User: How can an antibody grip a mostly helical surface where charges and amides, content to stay in water, lie among small hydrophobic side chains? The target is a bacterial P-II family nitrogen regulator.

Target: MKKIEAIVKPSKLEAIKEALVLAEIPCMTISAVKGAGLQRGFTEVYRGTERKLNLLNKVKIECVVSDDNLEKAIDIIVNNAHTGEIGDGKIFVYDVADAIRIRTKERGPQAIR

Starting Fv: VH: QVQLQESGPGLVKPSQTLSLTCSFSGFSLSTSDYDVGWIRQPSGKGLEWLAHIYSNDGKEYNPSLKSRLTISKDTSKNQVSLKITSVTAADTAVYFCARSPGLGFNYQSWGQGTLVTVSS VL: DIQMTQSTSSLSASVGDRVTITCRASQSISQRLNWYQQKPGKAVKLLIYWADVLQSGVPSRFSGSGSGTDYTLTISSLQQEDFATYFCQQFKSLPLTFGQGTKLEIK

Computed backbone of the complex, before any changes:
């Protein structure tokens, strides 16, 4: 099992969500976040300069998938988020040691279905 | 709006080298992380994949033609080229270029194709 | 090399029909399959990727299914603009290979 954490532009969320649902990967957690990226985060004007970090609105998409669905889920996110320009975001992939469905106490891959 | 346009000689004599160019508008090869592929279609027949160039300049060739194929990228001209050496009548086809978003081989945008005829 | 077979080269249908086009791989490709539409005088269009994921901007009457070696493209209610040639393409291994195409003709 792997956890996907994708940080993408807010405008790309609906296309990604629709494509994941079509692929039967609908279980995801979505949060609004602010991220620092490759941009001018400050203005140097004068002595006594002030430095500011510009935070940009982003969307975080988190889902736990089977190993068999990992490549497919990543490709879906890239296909719907990619513009080829700076600011498209990143995907991080984590190992998941176990998952437990609270209601049934099922463990492992059965718990993420 | 992204557009791809193939350009080729139209007519080539047997044993010569066929040179094809794919020109892009609406995006830049130097600033975009897109892959580009070449596919051909002989008249009334199916599609044959020829070559693929990754955004990082890695290259893949169809092994059935690999000794005759060269794919290259010229980012200053915003172009991708394909050369096929020692052509025969079997190389007569419509040639397409297409691009993908860099992680897969799902060609999302295609050119309209250019016909190349190999004839004496 | 993985051979892709579309057993039907030509298929006649009427507007409103449900149409199914099949594609078989010579070995398991684990859903690494795309569907394309080709019309005369137009650029080839990606319809479906990863066997069952609809490409953005493609009408929902198109759907894909399958696993292992057997894959299908379905058009739930055929429209006039759907008369075209349809190709499957595998991306499990290089070289990339296409089916020979299924031409969908008006009856």
């Amino acid at each position: 099992m792997k956890k996907i954490e994708a940080i993408v532009k807010p405008s790309k969320l609906e296309a990604i969500k629709e494509a994941l649902v079509l692929a039967e990967i609908p279980c995801m957690t979505i949060s609004a976040v602010k991220g620092a990226g490759l941009q001018r985060g400050f203005t140097e004007v004068y002595r006594g300069t002030e430095r500011k970090l510009n935070l940009l609105n982003k969307v975080k998409i988190e889902c736990v998938v089977s190993d068999d669905n990992l490549e497919k889920a990543i490709d879906i996110i890239v296909n719907n988020a990619h513009t080829g320009e700076i600011g498209d975001g990143k995907i991080f992939v984590y190992d998941v040691a176990d998952a437990i469905r609270i209601r049934t106490k099922e463990r492992g891959p059965q718990a993420i279905r | 709006q992204v557009q791809l346009q193939e350009s080729g000689p139209g007519l080539v004599k047997p044993s010569q080298t066929l040179s094809l160019t794919c020109s892009f508008s609406g995006f830049s090869l130097s600033t975009s992380d897109y892959d580009v592929g070449w596919i051909r279609q002989p008249s009334g027949k199916g599609l044959e994949w020829l070559a693929h160039i990754y955004s990082n300049d890695g290259k893949e060739y169809n092994p059935s033609l690999k000794s005759r194929l060269t794919i290259s990228k010229d980012t200053s001209k915003n172009q991708v080229s394909l050369k096929i050496t020692s052509v025969t009548a079997a190389d007569t086809a419509v040639y397409f270029c297409a691009r993908s978003p860099g992680l897969g081989f799902n060609y999302q945008s295609w050119g309209q194709g250019t016909l190349v005829t190999v004839s004496s | 090399d993985i051979q892709m077979t579309q057993s039907t080269s030509s298929l006649s249908a009427s507007v409103g029909d449900r149409v199914t086009i099949t594609c078989r791989a010579s070995q398991s490709i684990s859903q690494r399959l795309n569907w394309y539409q080709q019309k005369p005088g137009k650029a080839v269009k990606l319809l479906i990727y990863w066997a069952d994921v609809l490409q953005s901007g493609v009408p929902s009457r198109f759907s894909g299914s399958g696993s292992g070696t057997d894959y299908t493209l379905t058009i739930s209610s055929l429209q006039q603009e759907d008369f075209a040639t349809y190709f499957c393409q595998q991306f499990k291994s290089l070289p990339l290979t296409f089916g020979q195409g299924t031409k969908l003709e008006i009856k």

Expert: It has to replace that water with polar partners while covering the greasy spots. Every structure and outcome here comes from comparing computed models, and none is measured. HC and LC mark the antibody's heavy and light chains, and residues without either label are the target's. Numbering is sequential along each chain.

User: What does HC S32->G do?

Expert: This CDR-H1 serine only grazes target G84. The swap is predicted to strengthen binding, making this mutant the incumbent, the design that further swaps build on. Glycine still grazes G84, but HC Y34 gains a hydrogen bond to the T83 backbone, and the backbones of HC L103 and HC G104 bond to D75. Added flexibility may let the loops settle better.

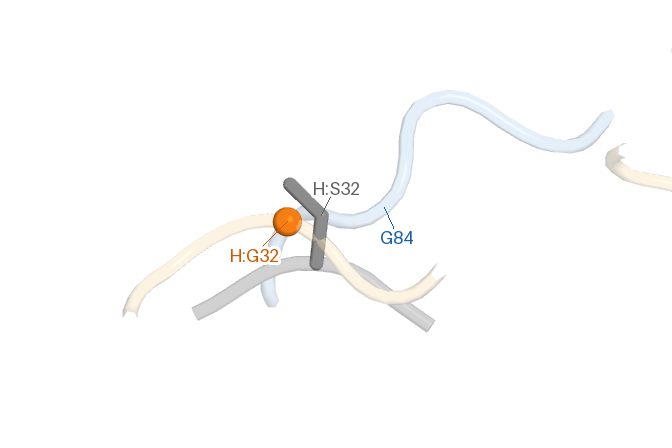
HC S32->G near G84, with the old side chain gray, the new residue orange and the target blue. Only one of the repeated predictions is pictured each time, with dashes for its possible hydrogen bonds; the text goes by what most predictions agree on, which may be fewer bonds.

User: And HC S100->N?

Expert: The serine, in CDR-H3, has no lasting contact with the target. Predicted affinity is higher, and the swap is kept. Asparagine has none either, so contacts don't explain the gain.

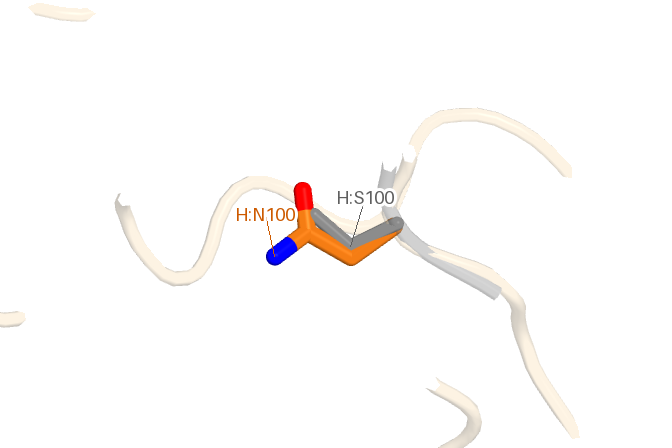
HC S100->N, with no target residue near enough to show.

User: What about LC W50->K?

Expert: This CDR-L2 tryptophan lies against E71, K72 and D75, hydrogen bonding to D75 and, through its backbone, to K72. The mutant is far less likely to bind, by the model, and is dropped. No reliable placement emerges. Lysine could pair with the acids, but probably cannot replace the broad ring.

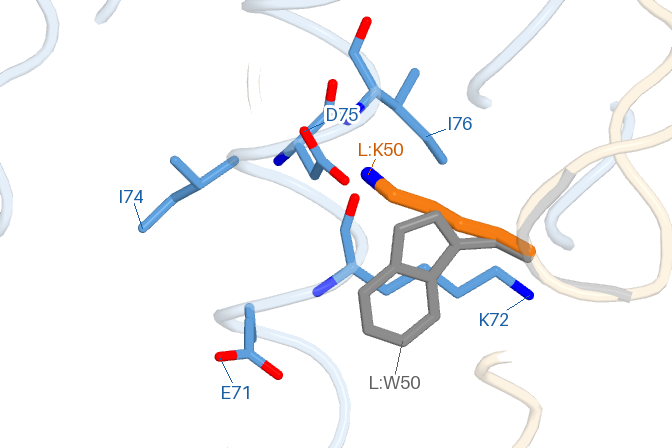
LC W50->K, overlaid on the earlier pose beside target E71, K72 and D75.

User: How does LC W50->R compare?

Expert: It removes the same ring from E71, K72 and D75. Predicted affinity is far below the incumbent's, so tryptophan stays. The pose is again uncertain, suggesting that even a flat, charged group is a poor substitute for indole.

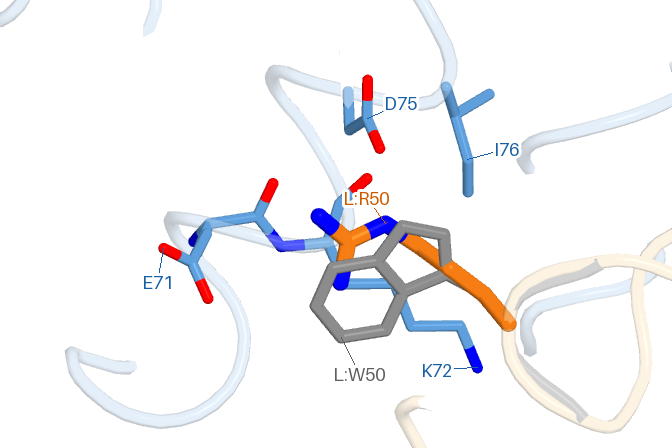
LC W50->R, overlaid on the earlier pose beside target E71, K72, D75 and I76.

User: What happens with LC Y49->F?

Expert: This framework tyrosine rests on N79 and hydrogen bonds to N80. The swap is predicted to weaken binding greatly and is rejected. The model cannot place the mutant with confidence. Since only the hydroxyl is removed, its bond to N80 probably matters.

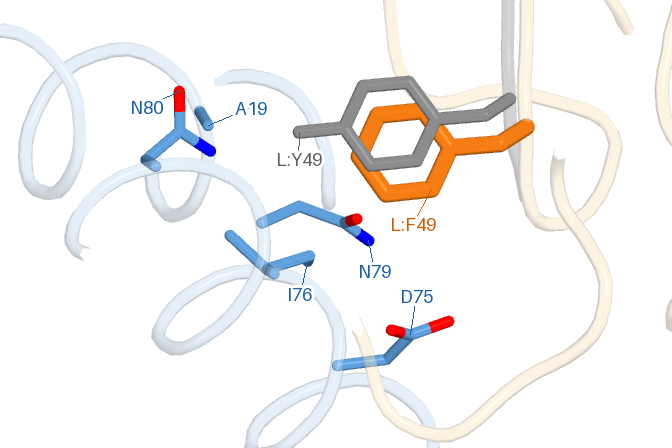
LC Y49->F near target I76, N79 and N80.

User: And HC L103->H?

Expert: The CDR-H3 leucine covers V78 while its backbone bonds to D75. Predicted affinity is much lower, and the incumbent stands. Histidine bonds to E71 and D75 and contacts I74 and V78, but hydrogen bonds vanish between HC G104 and D75, HC N106 and N79, and LC Q31 and K72. Fitting the polar ring seems to disturb its neighbours.

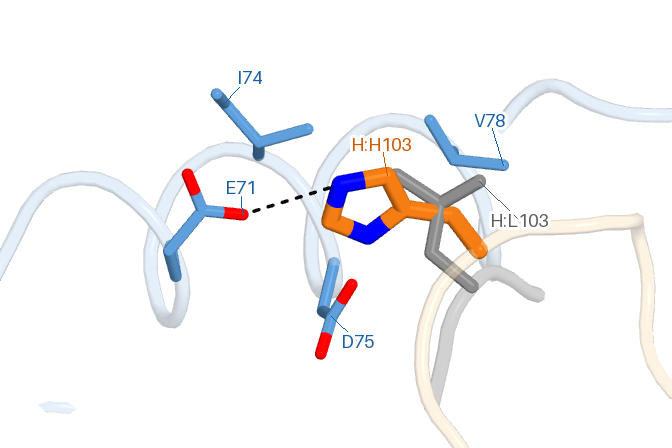
HC L103->H among target E71, I74, D75 and V78.

User: What does LC R32->K change?

Expert: The arginine, in CDR-L1, forms a salt bridge with E71. This mutant is more likely to bind, by the model, and becomes the incumbent. Lysine keeps the bridge. Its smaller charged tip may fit more easily, though the contacts show no difference.

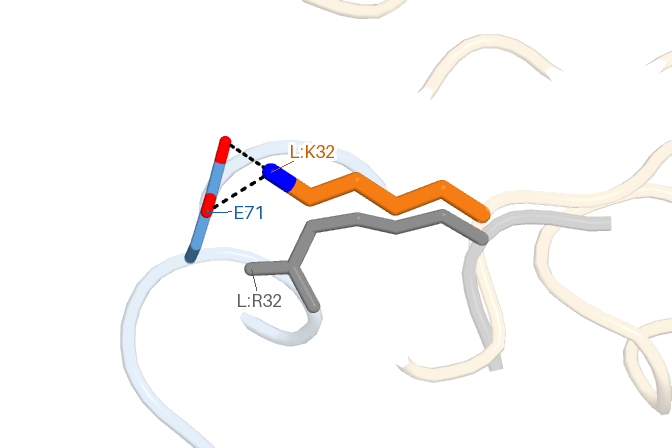
LC R32->K beside target E71.

User: How about HC N106->I?

Expert: This CDR-H3 asparagine hydrogen bonds to N79. The swap is predicted to weaken binding sharply and is discarded. Isoleucine only brushes D75 and N79, although the HC D33 backbone gains a bond to H82 and LC Y49 meets I76. It probably gives up a polar contact without supplying close packing in return.

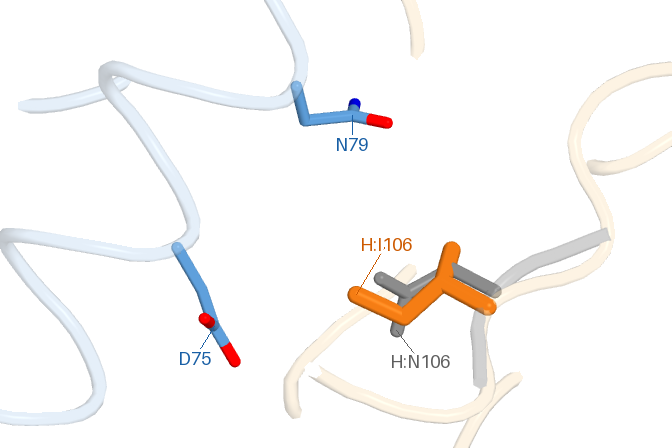
HC N106->I near target D75 and N79.

User: And LC V53->Y?

Expert: The CDR-L2 valine sits against hydrophobic A19 and I76. Predicted affinity is far lower, so valine remains. Tyrosine additionally reaches L22 and A23, the HC D33 backbone bonds to H82, and HC N106 switches from N79 to D75. However, LC Q31 loses its bond to K72 and LC Y49 its bond to N80. The bulk may push the light chain out of register.

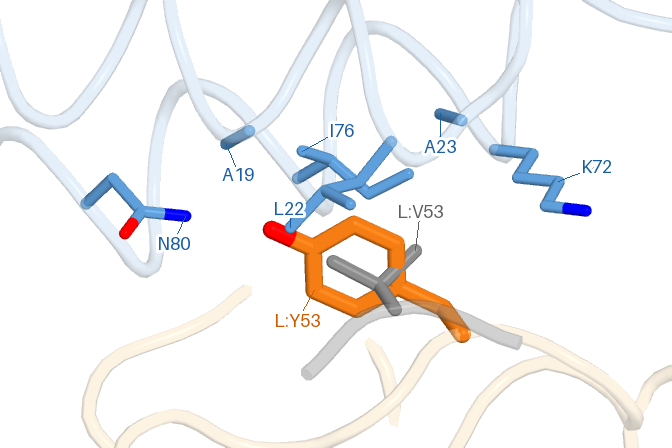
LC V53->Y near target A19, L22, A23 and I76.

User: What comes of LC Y49->S?

Expert: The incumbent's tyrosine still contacts N79 and bonds to N80. By the model, the mutant is much less likely to bind, and it is set aside. It has no dependable pose. Serine has a hydroxyl, but presumably lacks the ring's reach and surface.

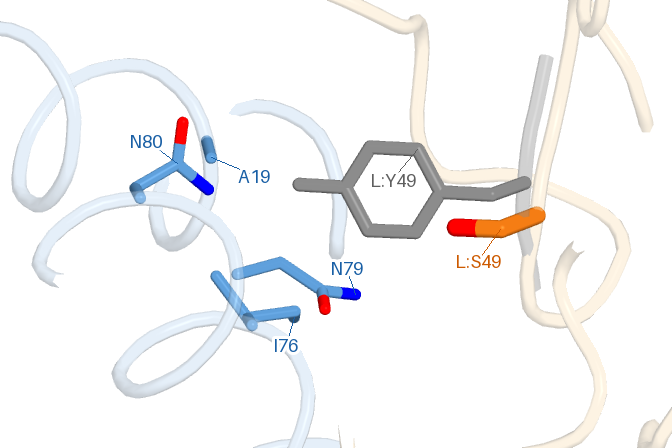
LC Y49->S near target A19, I76, N79 and N80.

User: What about HC G102->S?

Expert: This CDR-H3 glycine skims D75, V78 and N79. The swap is predicted to weaken binding greatly, leaving the incumbent unchanged. Serine presses on N79, which loses its bond to HC N106 and bonds to LC Y49 and LC Q55 instead, while LC Y49 also meets I76. A side chain here may crowd N79 or strain the loop.

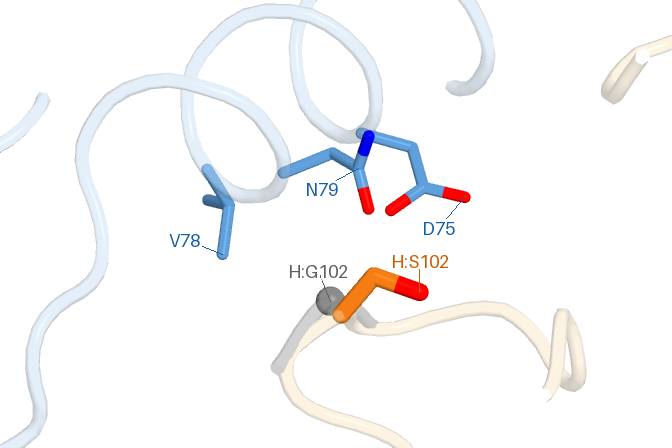
HC G102->S beside target D75, V78 and N79.

User: And HC D33->G?

Expert: The CDR-H1 aspartate makes only glancing contact with H82 and G84. Predicted affinity is higher, and this mutant takes over as incumbent. Glycine just brushes H82, but neighbouring HC G32 gains a backbone hydrogen bond to it, perhaps because the loop turns more freely.

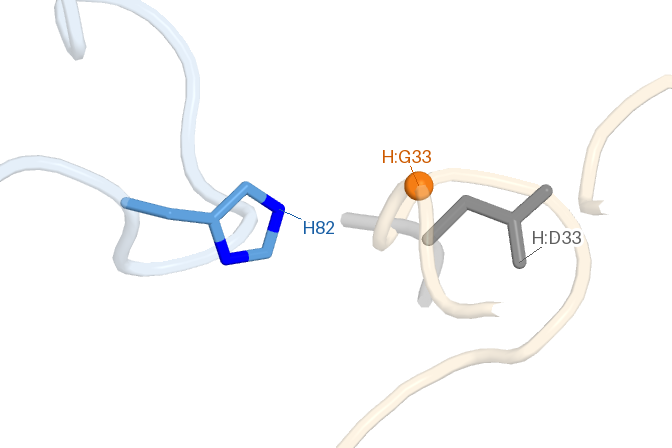
HC D33->G near target H82.

User: How does LC Y49->I fare?

Expert: The tyrosine now lies against both I76 and N79 and bonds to N80. Predicted affinity is lower, so the swap is not kept. Isoleucine retains only N79. LC V53 reaches A23, and LC W50 loses its backbone bond to K72. A purely hydrophobic side chain apparently does only part of tyrosine's job.

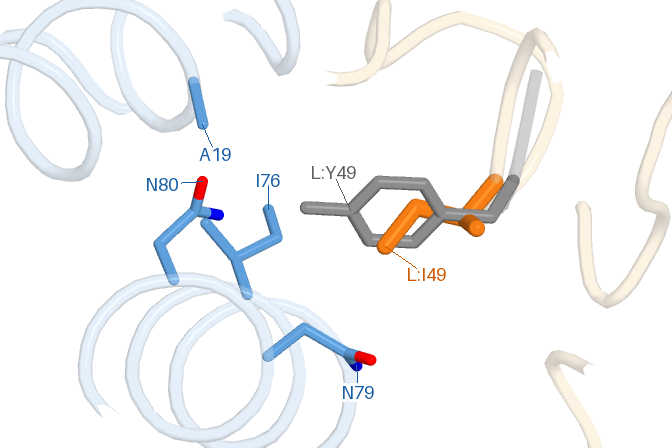
LC Y49->I near target I76, N79 and N80.

User: What does HC P101->V do?

Expert: The proline, in CDR-H3, leans on H82. The swap is predicted to strengthen binding and joins the incumbent. Valine touches the same residue, so the contacts offer no explanation, though releasing proline's backbone constraint might help.

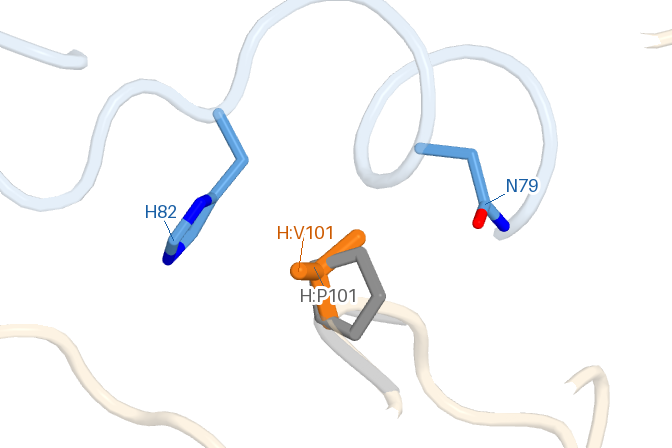
HC P101->V near target N79 and H82.

User: And HC N106->F?

Expert: The asparagine still bonds to N79. Predicted affinity is about the same, and the incumbent stays. Phenylalanine lies against D75 and N79, LC Y49 and LC Q55 bond to N79, and HC L103 shifts from V78 to I74. Packing that isoleucine fails to provide may offset the lost bond.

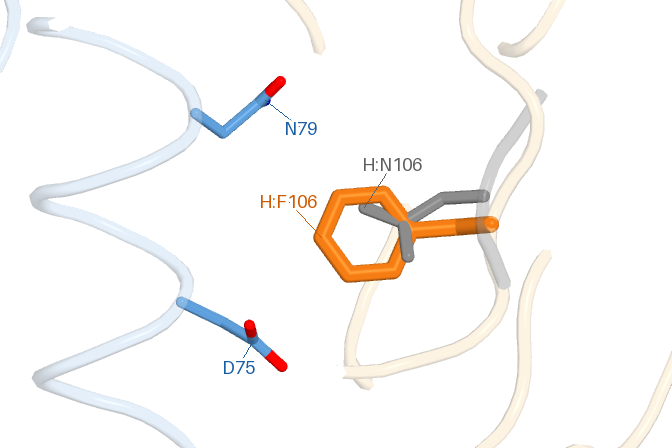
HC N106->F beside target D75 and N79.

User: What about LC Y49->H?

Expert: It replaces the tyrosine spanning I76, N79 and N80. The mutant is far less likely to bind, by the model, and is rejected. Histidine keeps only the N79 contact, probably being too short to bond to N80.

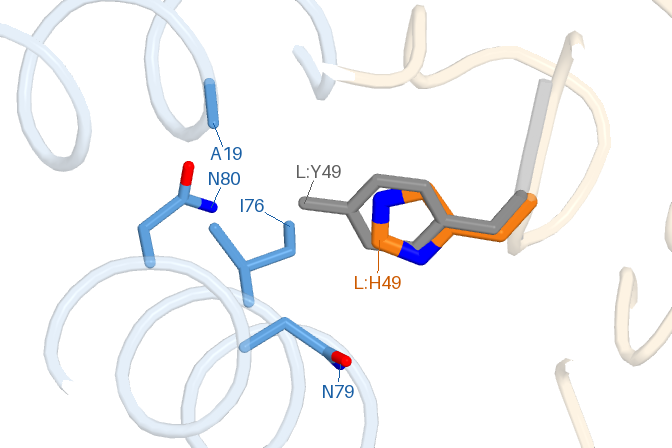
LC Y49->H near target A19, I76, N79 and N80.

User: Which design comes out best?

Expert: The incumbent carrying HC S32->G, HC D33->G, HC S100->N, HC P101->V and LC R32->K. Its predicted affinity is far higher than the starting design's, and its interface is modelled with confidence.

Final Fv: VH: QVQLQESGPGLVKPSQTLSLTCSFSGFSLSTGGYDVGWIRQPSGKGLEWLAHIYSNDGKEYNPSLKSRLTISKDTSKNQVSLKITSVTAADTAVYFCARNVGLGFNYQSWGQGTLVTVSS VL: DIQMTQSTSSLSASVGDRVTITCRASQSISQKLNWYQQKPGKAVKLLIYWADVLQSGVPSRFSGSGSGTDYTLTISSLQQEDFATYFCQQFKSLPLTFGQGTKLEIK

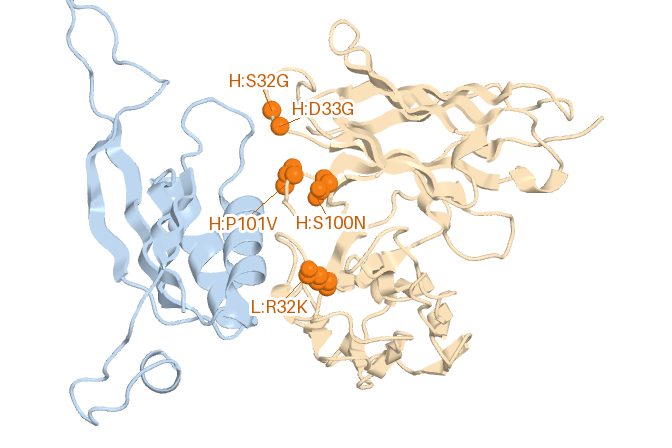
The final complex, with the target pale blue, the binder pale orange and the changed side chains as orange spheres.

User: So what does this target want from a binder?

Expert: The predictions favor a mix of rings and polar partners along the helix from E71 to N80. Tryptophan at LC 50 covers E71, K72 and D75, while tyrosine at LC 49 combines packing with a bond to N80. LC K32 and LC D52 offer opposite charges to E71 and K72, and the amide of LC Q31 also bonds to K72. HC N106 and HC Q108 pair their amides with N79, though phenylalanine is tolerated at HC 106.

Aliphatic side chains suit the hydrophobic spots, with LC V53 on A19 and I76 and HC L103 on V78. The CDR-H3 backbone bonds to D75. HC Y34 and HC V101 hold the target loop around H82, where glycines at HC 32 and HC 33 are favored too.

The predictions argue against positive charges at LC 50, replacing LC Y49, a bulky ring at LC 53, serine at HC 102, histidine at HC 103 and isoleucine at HC 106. They favor modest loop changes that preserve the existing hydrogen bonds over extra contacts gained at their expense.